# Editing a nanobody against an Acinetobacter DUF4377 protein

The target was a DUF4377 domain-containing protein from Acinetobacter. Its site combined strands bearing charged and aromatic side chains with loops rich in tyrosine, serine and proline.

Target sequence: MLKQIVALSFSLVITSHLMAQSTAPQAHYETIFMEIAPQKRVCHGIGVTECLQYKKFVFDENGQKIYKNSAWYNLYTPIEGYEHNPTRQATLRIKSYSVKNPPADSSSVRYVLEKQI

Starting binder, a 124-residue nanobody: QVQLQQSGGGLVQAGGSLRLSCAASGRTFSLLAFGWFRQAPGKEREFVGGIKARTGSTTYADSVRGRFTISRDDAKATVYLQMNSLKPEDTAVYYCATGEDGPLGIDEADYEIWGQGTQVTVSS

Modelled complex:
């Protein structure tokens, strides 16, 4: 007769985070720099949504920013490790990896934040 | 970085055909999606059509659907715009464009890399 005691052992495990392992980074990446506008913009690449806006640039010999283009572009690829602050422009140093065999309609690059300047 | 070099424009009579070429260099061509845009005198640049990476699926603006065809040749790293049944209102500078951040849609702001432009003139 005496049995009683709780038999509930639960592992918690779980909610996975299943992480699909992200595609492993390739051995090669390019370091790139972006400015991210505070304001998002309506964009249509994957249906009607809102995109972050970016400009790519390089530093010249004197440490000054030289923008490759003067326009803001729509960003569809998430920047891993970046948390957007809509109250100010951000300046980011990013590792850009090429993605082999991306799914249809997916980006051919993967962005990983290295440093927010 | 990807660079785009255009060719194939010119003068043609209404009802005629032209094929524009857009040669890409730099990256693996098969990973890139492409768009074609045009700008007529005094007008804003407009989307003409696009072709997706890998699948090769195409999208066209209503004004050119059924007359224009986009194709790609991975061996030559080249995208084509075949323009048939040309009309005087097709007169414009035509641009090919691409970007690393897909998917690429109808917005100019999706495309960070542009060809130099090719004039197409359709006389009546």
């Amino acid at each position: 007769m005496l049995k009683q005691i709780v038999a509930l052992s639960f592992s918690l495990v779980i909610t996975s985070h299943l992480m699909a392992q992200s595609t492993a980074p390739q051995a090669h990446y390019e370091t790139i720099f972006m400015e991210i506008a505070p304001q998002k913009r309506v964009c249509h690449g994957i249906g009607v949504t809102e995109c972050l806006q970016y400009k790519k640039f390089v530093f010249d010999e004197n440490g000054q920013k030289i923008y490759k283009n003067s326009a803001w572009y729509n960003l569809y690829t998430p920047i891993e490790g970046y948390e957007h602050n809509p109250t100010r422009q951000a300046t980011l140093r990013i590792k850009s990896y090429s993605v082999k065999n991306p799914p249809a309609d997916s980006s051919s690059v993967r962005y990983v934040l290295e440093k927010q300047i | 970085q990807v660079q785009l070099q255009q060719s194939g424009g010119g003068l043609v009579q209404a009802g005629g055909s032209l094929r524009l070429s857009c040669a890409a260099s730099g990256r693996t061509f098969s990973l890139l999606a492409f768009g074609w845009f045009r700008q007529a005198p005094g007008k804003e640049r407009e989307f003409v059509g696009g072709i997706k990476a890998r699948t090769g699926s195409t999208t066209y603006a209503d004004s050119v659907r059924g007359r224009f065809t986009i194709s790609r040749d991975d061996a030559k790293a080249t995208v084509y715009l075949q323009m048939n049944s040309l009309k005087p209102e097709d007169t414009a500078v035509y641009y090919c464009a691409t970007g690393e951040d897909g998917p690429l849609g109808i917005d100019e702001a999706d495309y960070e890399i542009w060809g130099q432009g090719t004039q197409v003139t359709v006389s009546s």

Residues were numbered sequentially along each chain, without an antibody scheme. All structures and changes in binding came from computation rather than measurement. Each trial edited the best design so far, called the parent.

## Trial 1: Glu112Asp

Glu112Asp was flagged for a predicted loss of affinity. This CDR3 residue kept its hydrogen bond to target Tyr54 and salt bridge to Lys56, but lost its packing against that lysine and its backbone bond to target Asn69. Contacts with target His44 and Ile46 also thinned, suggesting that the shorter acid shifted the loop.

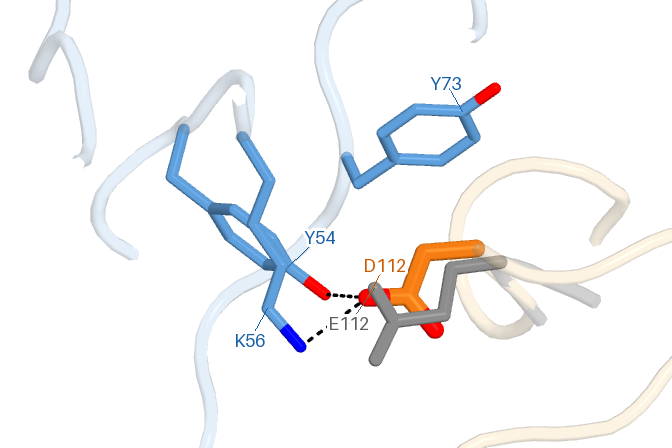
Glu112Asp, with the old side chain gray, the new one orange, and target Tyr54, Lys56 and Tyr73 blue. Dashes in these pictures mark polar contacts in a single prediction; a bond that most other predictions lack is treated as absent in the text.

## Trial 2: Asp101Glu

The binder carrying Asp101Glu roughly matched the parent in predicted binding and was not kept. In CDR3, aspartate had only grazed target Ser107, whereas the longer glutamate lay against target Tyr54, Leu75, Thr77 and Tyr111, hydrogen-bonding to Tyr111 and the Tyr76 backbone. The cost of burying a charge, or binder Glu112's lost bond to target Asn69, may have offset these gains.

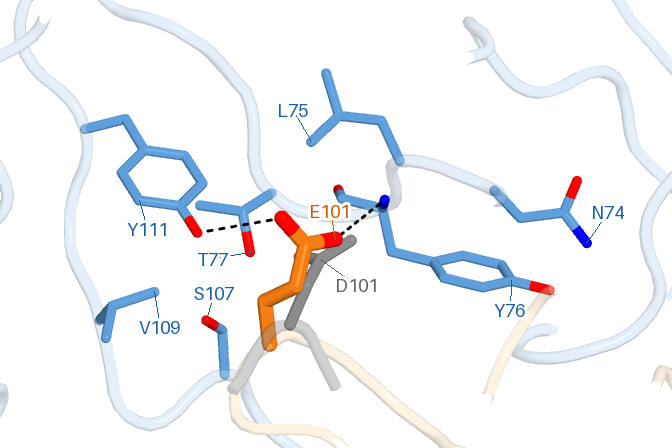
Asp101Glu with target Leu75, Tyr76, Thr77 and Tyr111.

## Trial 3: Asp110Gly and Glu112Thr

With Asp110Gly and Glu112Thr in place, predicted binding fell. Glycine gave up the aspartate's hydrogen bonds to target Asn74 and Tyr76. Threonine still rested on target Tyr73 but no longer engaged Tyr54 or Lys56. Either loss of CDR3 polar contacts could have contributed.

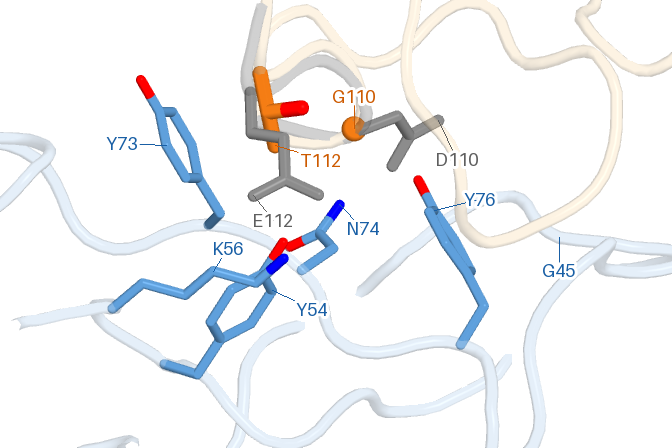
Asp110Gly and Glu112Thr with target Tyr54, Lys56, Asn74 and Tyr76.

## Trial 4: Asp107Leu and Glu112Val

The modelled interface after Asp107Leu and Glu112Val was much less stable, and the binder could not be placed reliably. In the parent, these CDR3 acids had bonded to target His44 and to target Tyr54 and Lys56, respectively. Hydrocarbon side chains cannot form such bonds, a plausible reason for the decline.

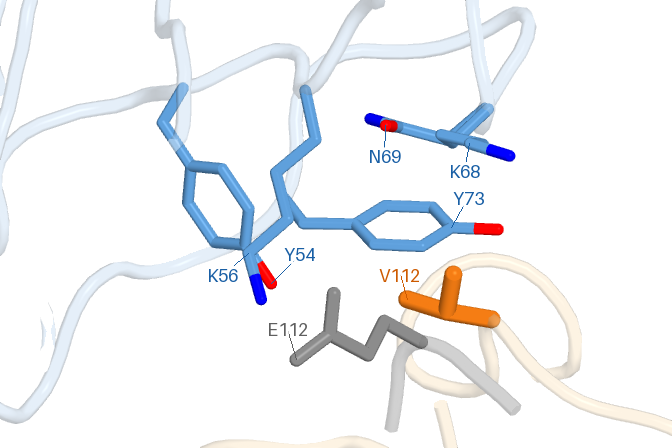
Glu112Val with target Tyr54, Lys56 and Tyr73.

## Trial 5: Asp110Glu

Asp110Glu seemed to diminish predicted affinity sharply. Glutamate still leaned on target Tyr76 but lost the hydrogen bonds to it and Asn74, while contacts elsewhere with target Ile46 and Asn69 disappeared. Since the charge was unchanged, the position probably depended on aspartate's exact reach.

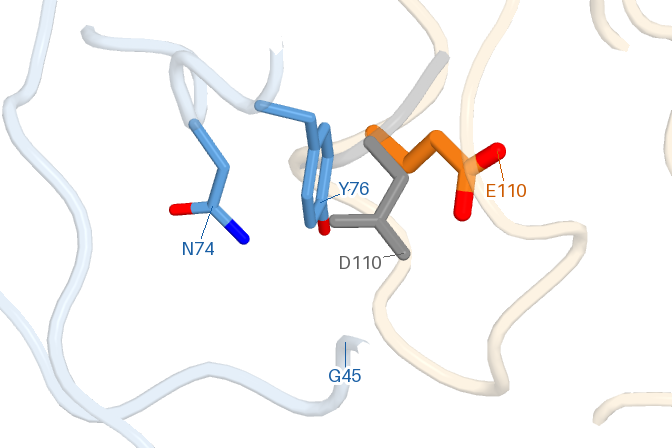
Asp110Glu with target Gly45, Asn74 and Tyr76.

## Trial 6: Ala109Gly

Ala109Gly was flagged for a large predicted loss of affinity. The backbone hydrogen bond from this CDR3 position to target Asn74 survived, and binder Glu112 gained one to target Tyr73, so the contacts did not explain the result. Glycine may have made the loop too flexible.

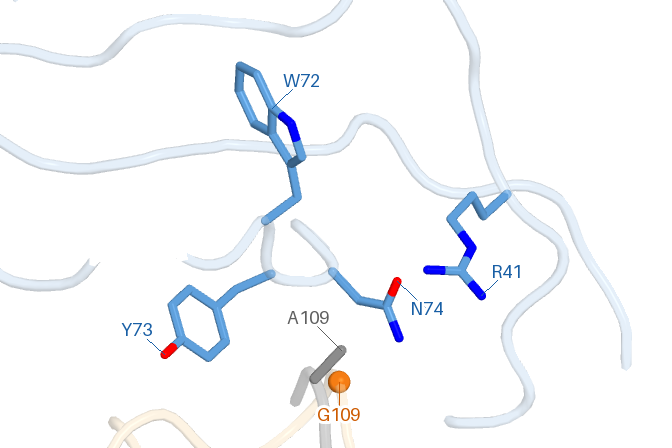
Ala109Gly with target Arg41, Tyr73 and Asn74.

## Trial 7: Leu31Asp

The binder carrying Leu31Asp outperformed the parent in predicted binding. In CDR1, leucine had merely brushed target Ser108, whereas aspartate hydrogen-bonded to it. Binder Asp101 also gained a bond to that serine's backbone. A polar partner apparently suited this target loop, and the variant became the parent.

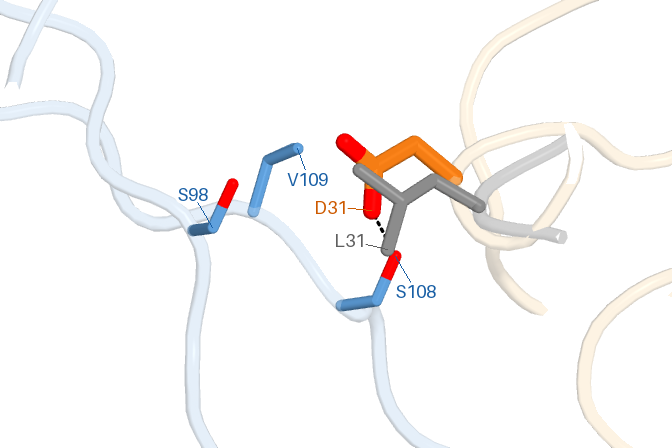
Leu31Asp with target Ser98, Ser108 and Val109, the old binder overlaid on the new pose.

## Trial 8: Glu100Asp and Glu112Asp

With Glu100Asp and Glu112Asp in place, predicted binding fell steeply, leaving no dependable model of the complex. In the parent's CDR3, Glu100 had lain against target Val109, while Glu112 engaged target Tyr54, Lys56 and Tyr73. Shortening both acids may have left the loop unable to reach these partners together.

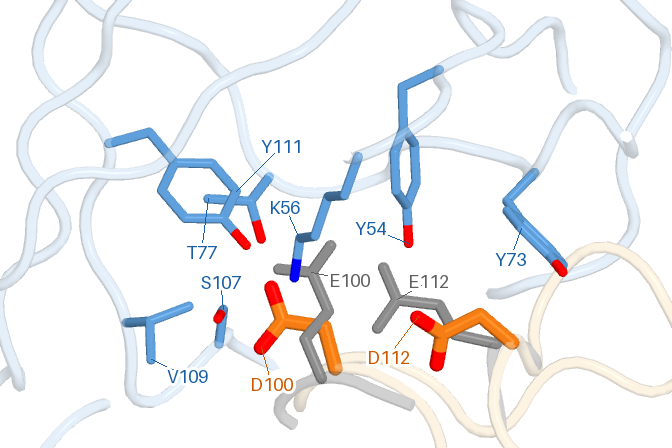
Glu100Asp and Glu112Asp overlaid on the parent's pose, with target Tyr54, Lys56 and Val109.

## Trial 9: Arg54Tyr and Gly105Leu

The interface after Arg54Tyr and Gly105Leu was predicted to be far less stable, and its geometry was uncertain. The CDR2 arginine had hydrogen-bonded to the backbone of target Pro102, Pro103, Ala104 and Ser106, a network that tyrosine's lone hydroxyl could hardly reproduce. Leucine also added bulk where CDR3 had skimmed target His44 and Gly45.

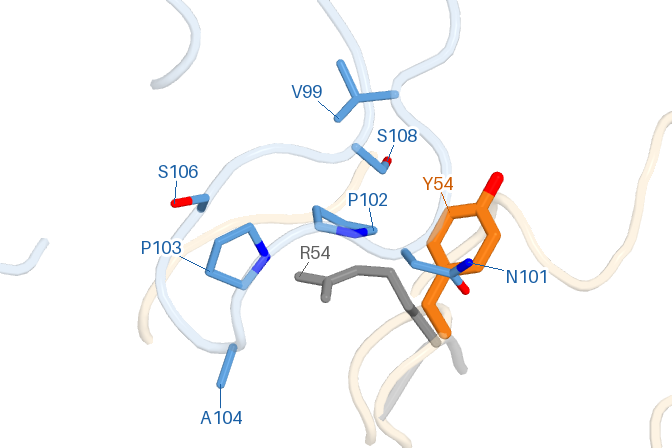
Arg54Tyr with target Pro102, Pro103, Ala104 and Ser106.

## Trial 10: Pro103Ile and Ala109Val

Pro103Ile and Ala109Val together enhanced predicted affinity. In CDR3, isoleucine covered the same target residues as proline: Gly45, Ile46 and Tyr76. Valine kept the backbone bond to target Asn74 and added packing against Arg41 and Tyr73, while hydrogen bonds around target Ser108 rearranged. The extra nonpolar surface plausibly helped, although neither edit was tested alone. Both were carried forward.

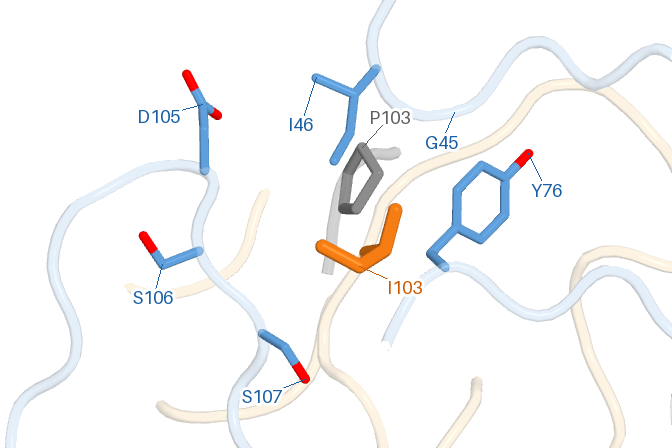
Pro103Ile with target Gly45, Ile46 and Tyr76.

## Trial 11: Gly105Val and Glu108Tyr

Gly105Val with Glu108Tyr drew a prediction of much lower affinity, without a trustworthy pose. In the parent's CDR3, the glycine had only lightly touched target His44 and Gly45, and the glutamate target Tyr73, so lost contacts explained little. The larger replacements may have distorted the loop.

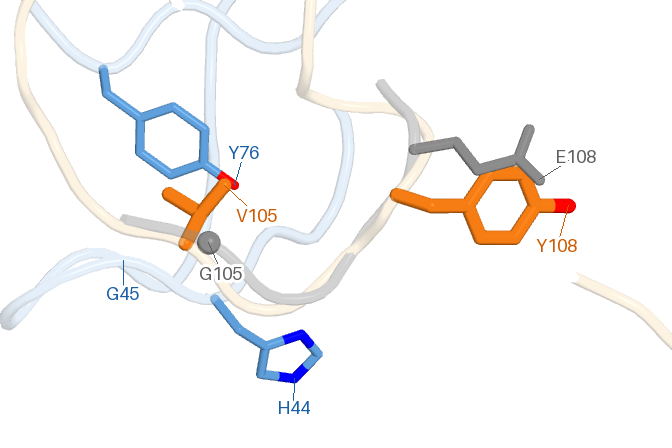
Gly105Val and Glu108Tyr with target His44, Gly45 and Tyr76.

## Trial 12: Arg54Ser and Asp101Asn

The binder carrying Arg54Ser and Asp101Asn fell far short of the parent in predicted binding. Serine lost arginine's hydrogen bonds to target Pro102, Ser106 and Ser108. Asparagine preserved its position's backbone bonds to target Ser107 and Ser108, making the missing arginine the likelier, though unproven, cause.

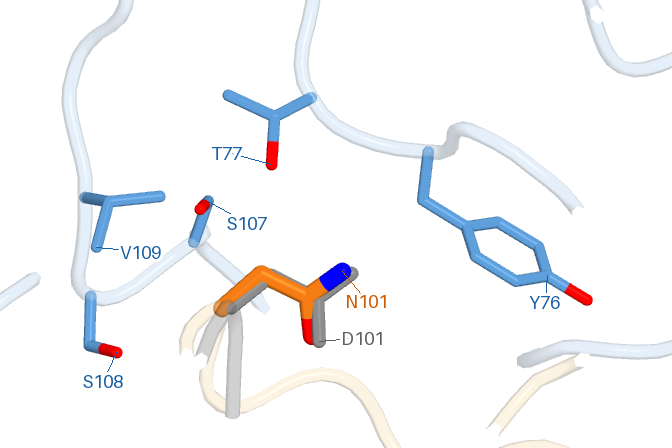
Asp101Asn with target Thr77, Ser107 and Ser108.

## Trial 13: Ile103Val and Asp110Asn

With Ile103Val and Asp110Asn in place, predicted binding dropped sharply and the binder settled differently. Valine left the patch formed by target Gly45, Ile46 and Tyr76. Asparagine lost target Tyr76, instead lying against Tyr73 and Asn74 and bonding to the latter's backbone. The smaller side chain, the lost charge or both could have driven the move.

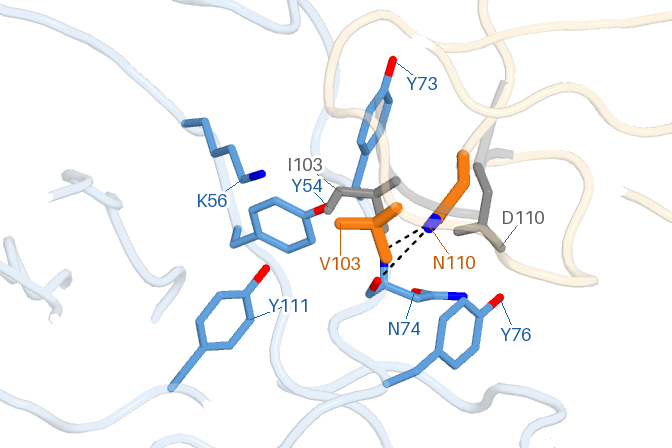
Ile103Val and Asp110Asn with target Tyr54, Tyr73, Asn74 and Tyr76, the old binder overlaid on the new pose.

## Trial 14: Glu100Asp and Gly102Lys

The modelled interface after Glu100Asp and Gly102Lys was much less stable, with no clear placement. In this parent, Glu100 had formed a salt bridge with target Lys56 while lying near the like-charged Glu30. Aspartate may have fallen short of the bridge, and the new lysine may have crowded CDR3 near target Ser108.

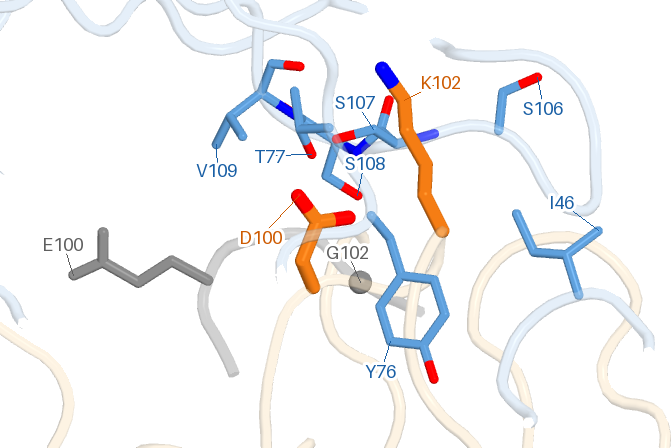
Glu100Asp and Gly102Lys overlaid on the parent's pose, with target Ser107, Ser108 and Val109.

## Trial 15: Leu104Phe and Asp110Tyr

Leu104Phe and Asp110Tyr greatly diminished predicted affinity and left the pose unresolved. The CDR3 leucine had scarcely met target His44 and Gly45, whereas the aspartate had bonded to target Asn74 and Tyr76. The result fitted a need for a short acid at binder position 110, though phenylalanine could also have interfered.

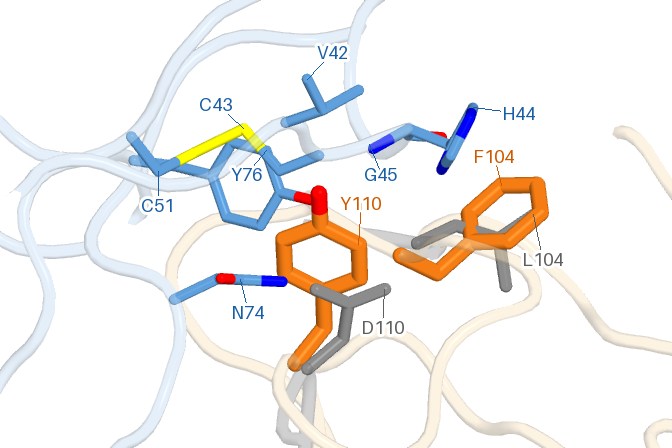
Leu104Phe and Asp110Tyr overlaid on the parent's pose, with target His44, Gly45, Asn74 and Tyr76.

## Trial 16: Asp101Glu and Glu112Asp

Asp101Glu with Glu112Asp was flagged for a predicted gain in affinity, and both were kept. Binder Asp101 had bonded through its backbone to target Ser107 and Ser108. Glutamate kept the latter bond and stretched across target Leu75, Tyr76 and Thr77, hydrogen-bonding to the last two. Binder Asp112 retained target Tyr54, Lys56 and Tyr73, although contacts elsewhere with target His44 were lost.

Made singly in the starting binder, these edits had been neutral and unfavorable, respectively. Their value apparently depended on each other or on the intervening edits.

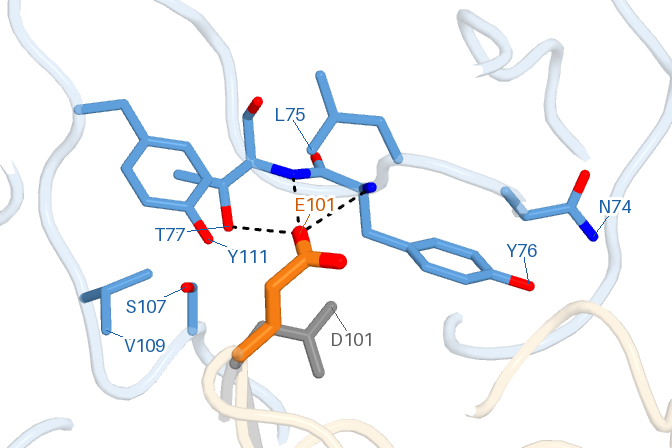
Asp101Glu with target Leu75, Tyr76, Thr77 and Ser107.

## Trial 17: Gly102Leu and Val109Asp

The binder carrying Gly102Leu and Val109Asp lagged far behind the parent in predicted binding and yielded no reliable arrangement. Aspartate put a charge where valine had packed against target Arg41 and Tyr73, while leucine added bulk beside target Ser108. Either could have unsettled CDR3.

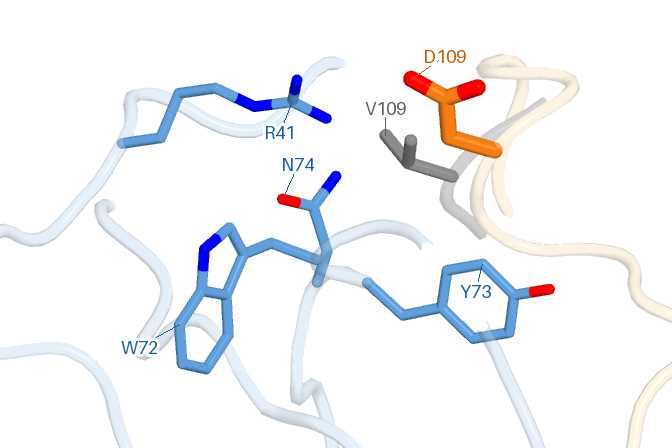
Val109Asp with target Arg41, Tyr73 and Asn74.

## The final design and what the target wanted

The best design came from trial 16 and carried Leu31Asp, Asp101Glu, Pro103Ile, Ala109Val and Glu112Asp. Its interface was modelled with confidence, and its predicted binding far exceeded that of the start.

Final sequence: QVQLQQSGGGLVQAGGSLRLSCAASGRTFSDLAFGWFRQAPGKEREFVGGIKARTGSTTYADSVRGRFTISRDDAKATVYLQMNSLKPEDTAVYYCATGEEGILGIDEVDYDIWGQGTQVTVSS

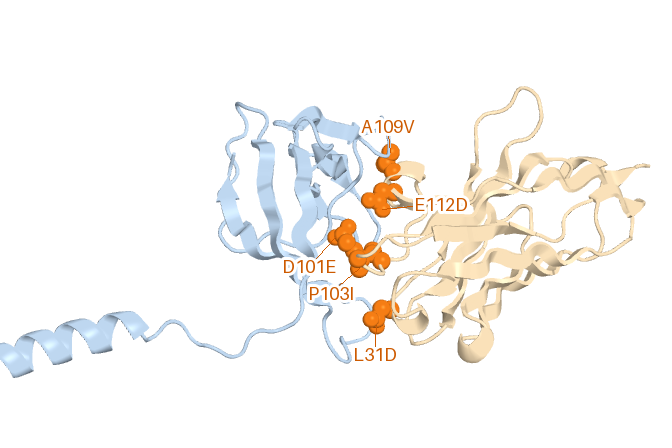
The final complex, with the target pale blue, the binder pale orange and the changed side chains as orange spheres.

The predictions favored an acidic CDR3 with carefully matched side-chain lengths: Asp110 for target Asn74 and Tyr76, and Glu100 plus an acid at 112 for target Lys56. Binder Glu101, reaching target Thr77, and Asp112 were favored only as a pair in the later design. Branched hydrophobic residues completed the loop, with Ile103 against target Ile46 and Val109 against target Tyr73. Outside CDR3, the models favored binder Asp31 and Arg54 along the target loop from Pro102 to Ser108.

They disfavored replacing binder Asp110 or putting glycine at 109. Variants that removed Arg54, neutralized position 112 or enlarged Gly102 or Gly105 also fared poorly, although those warnings all came from paired edits.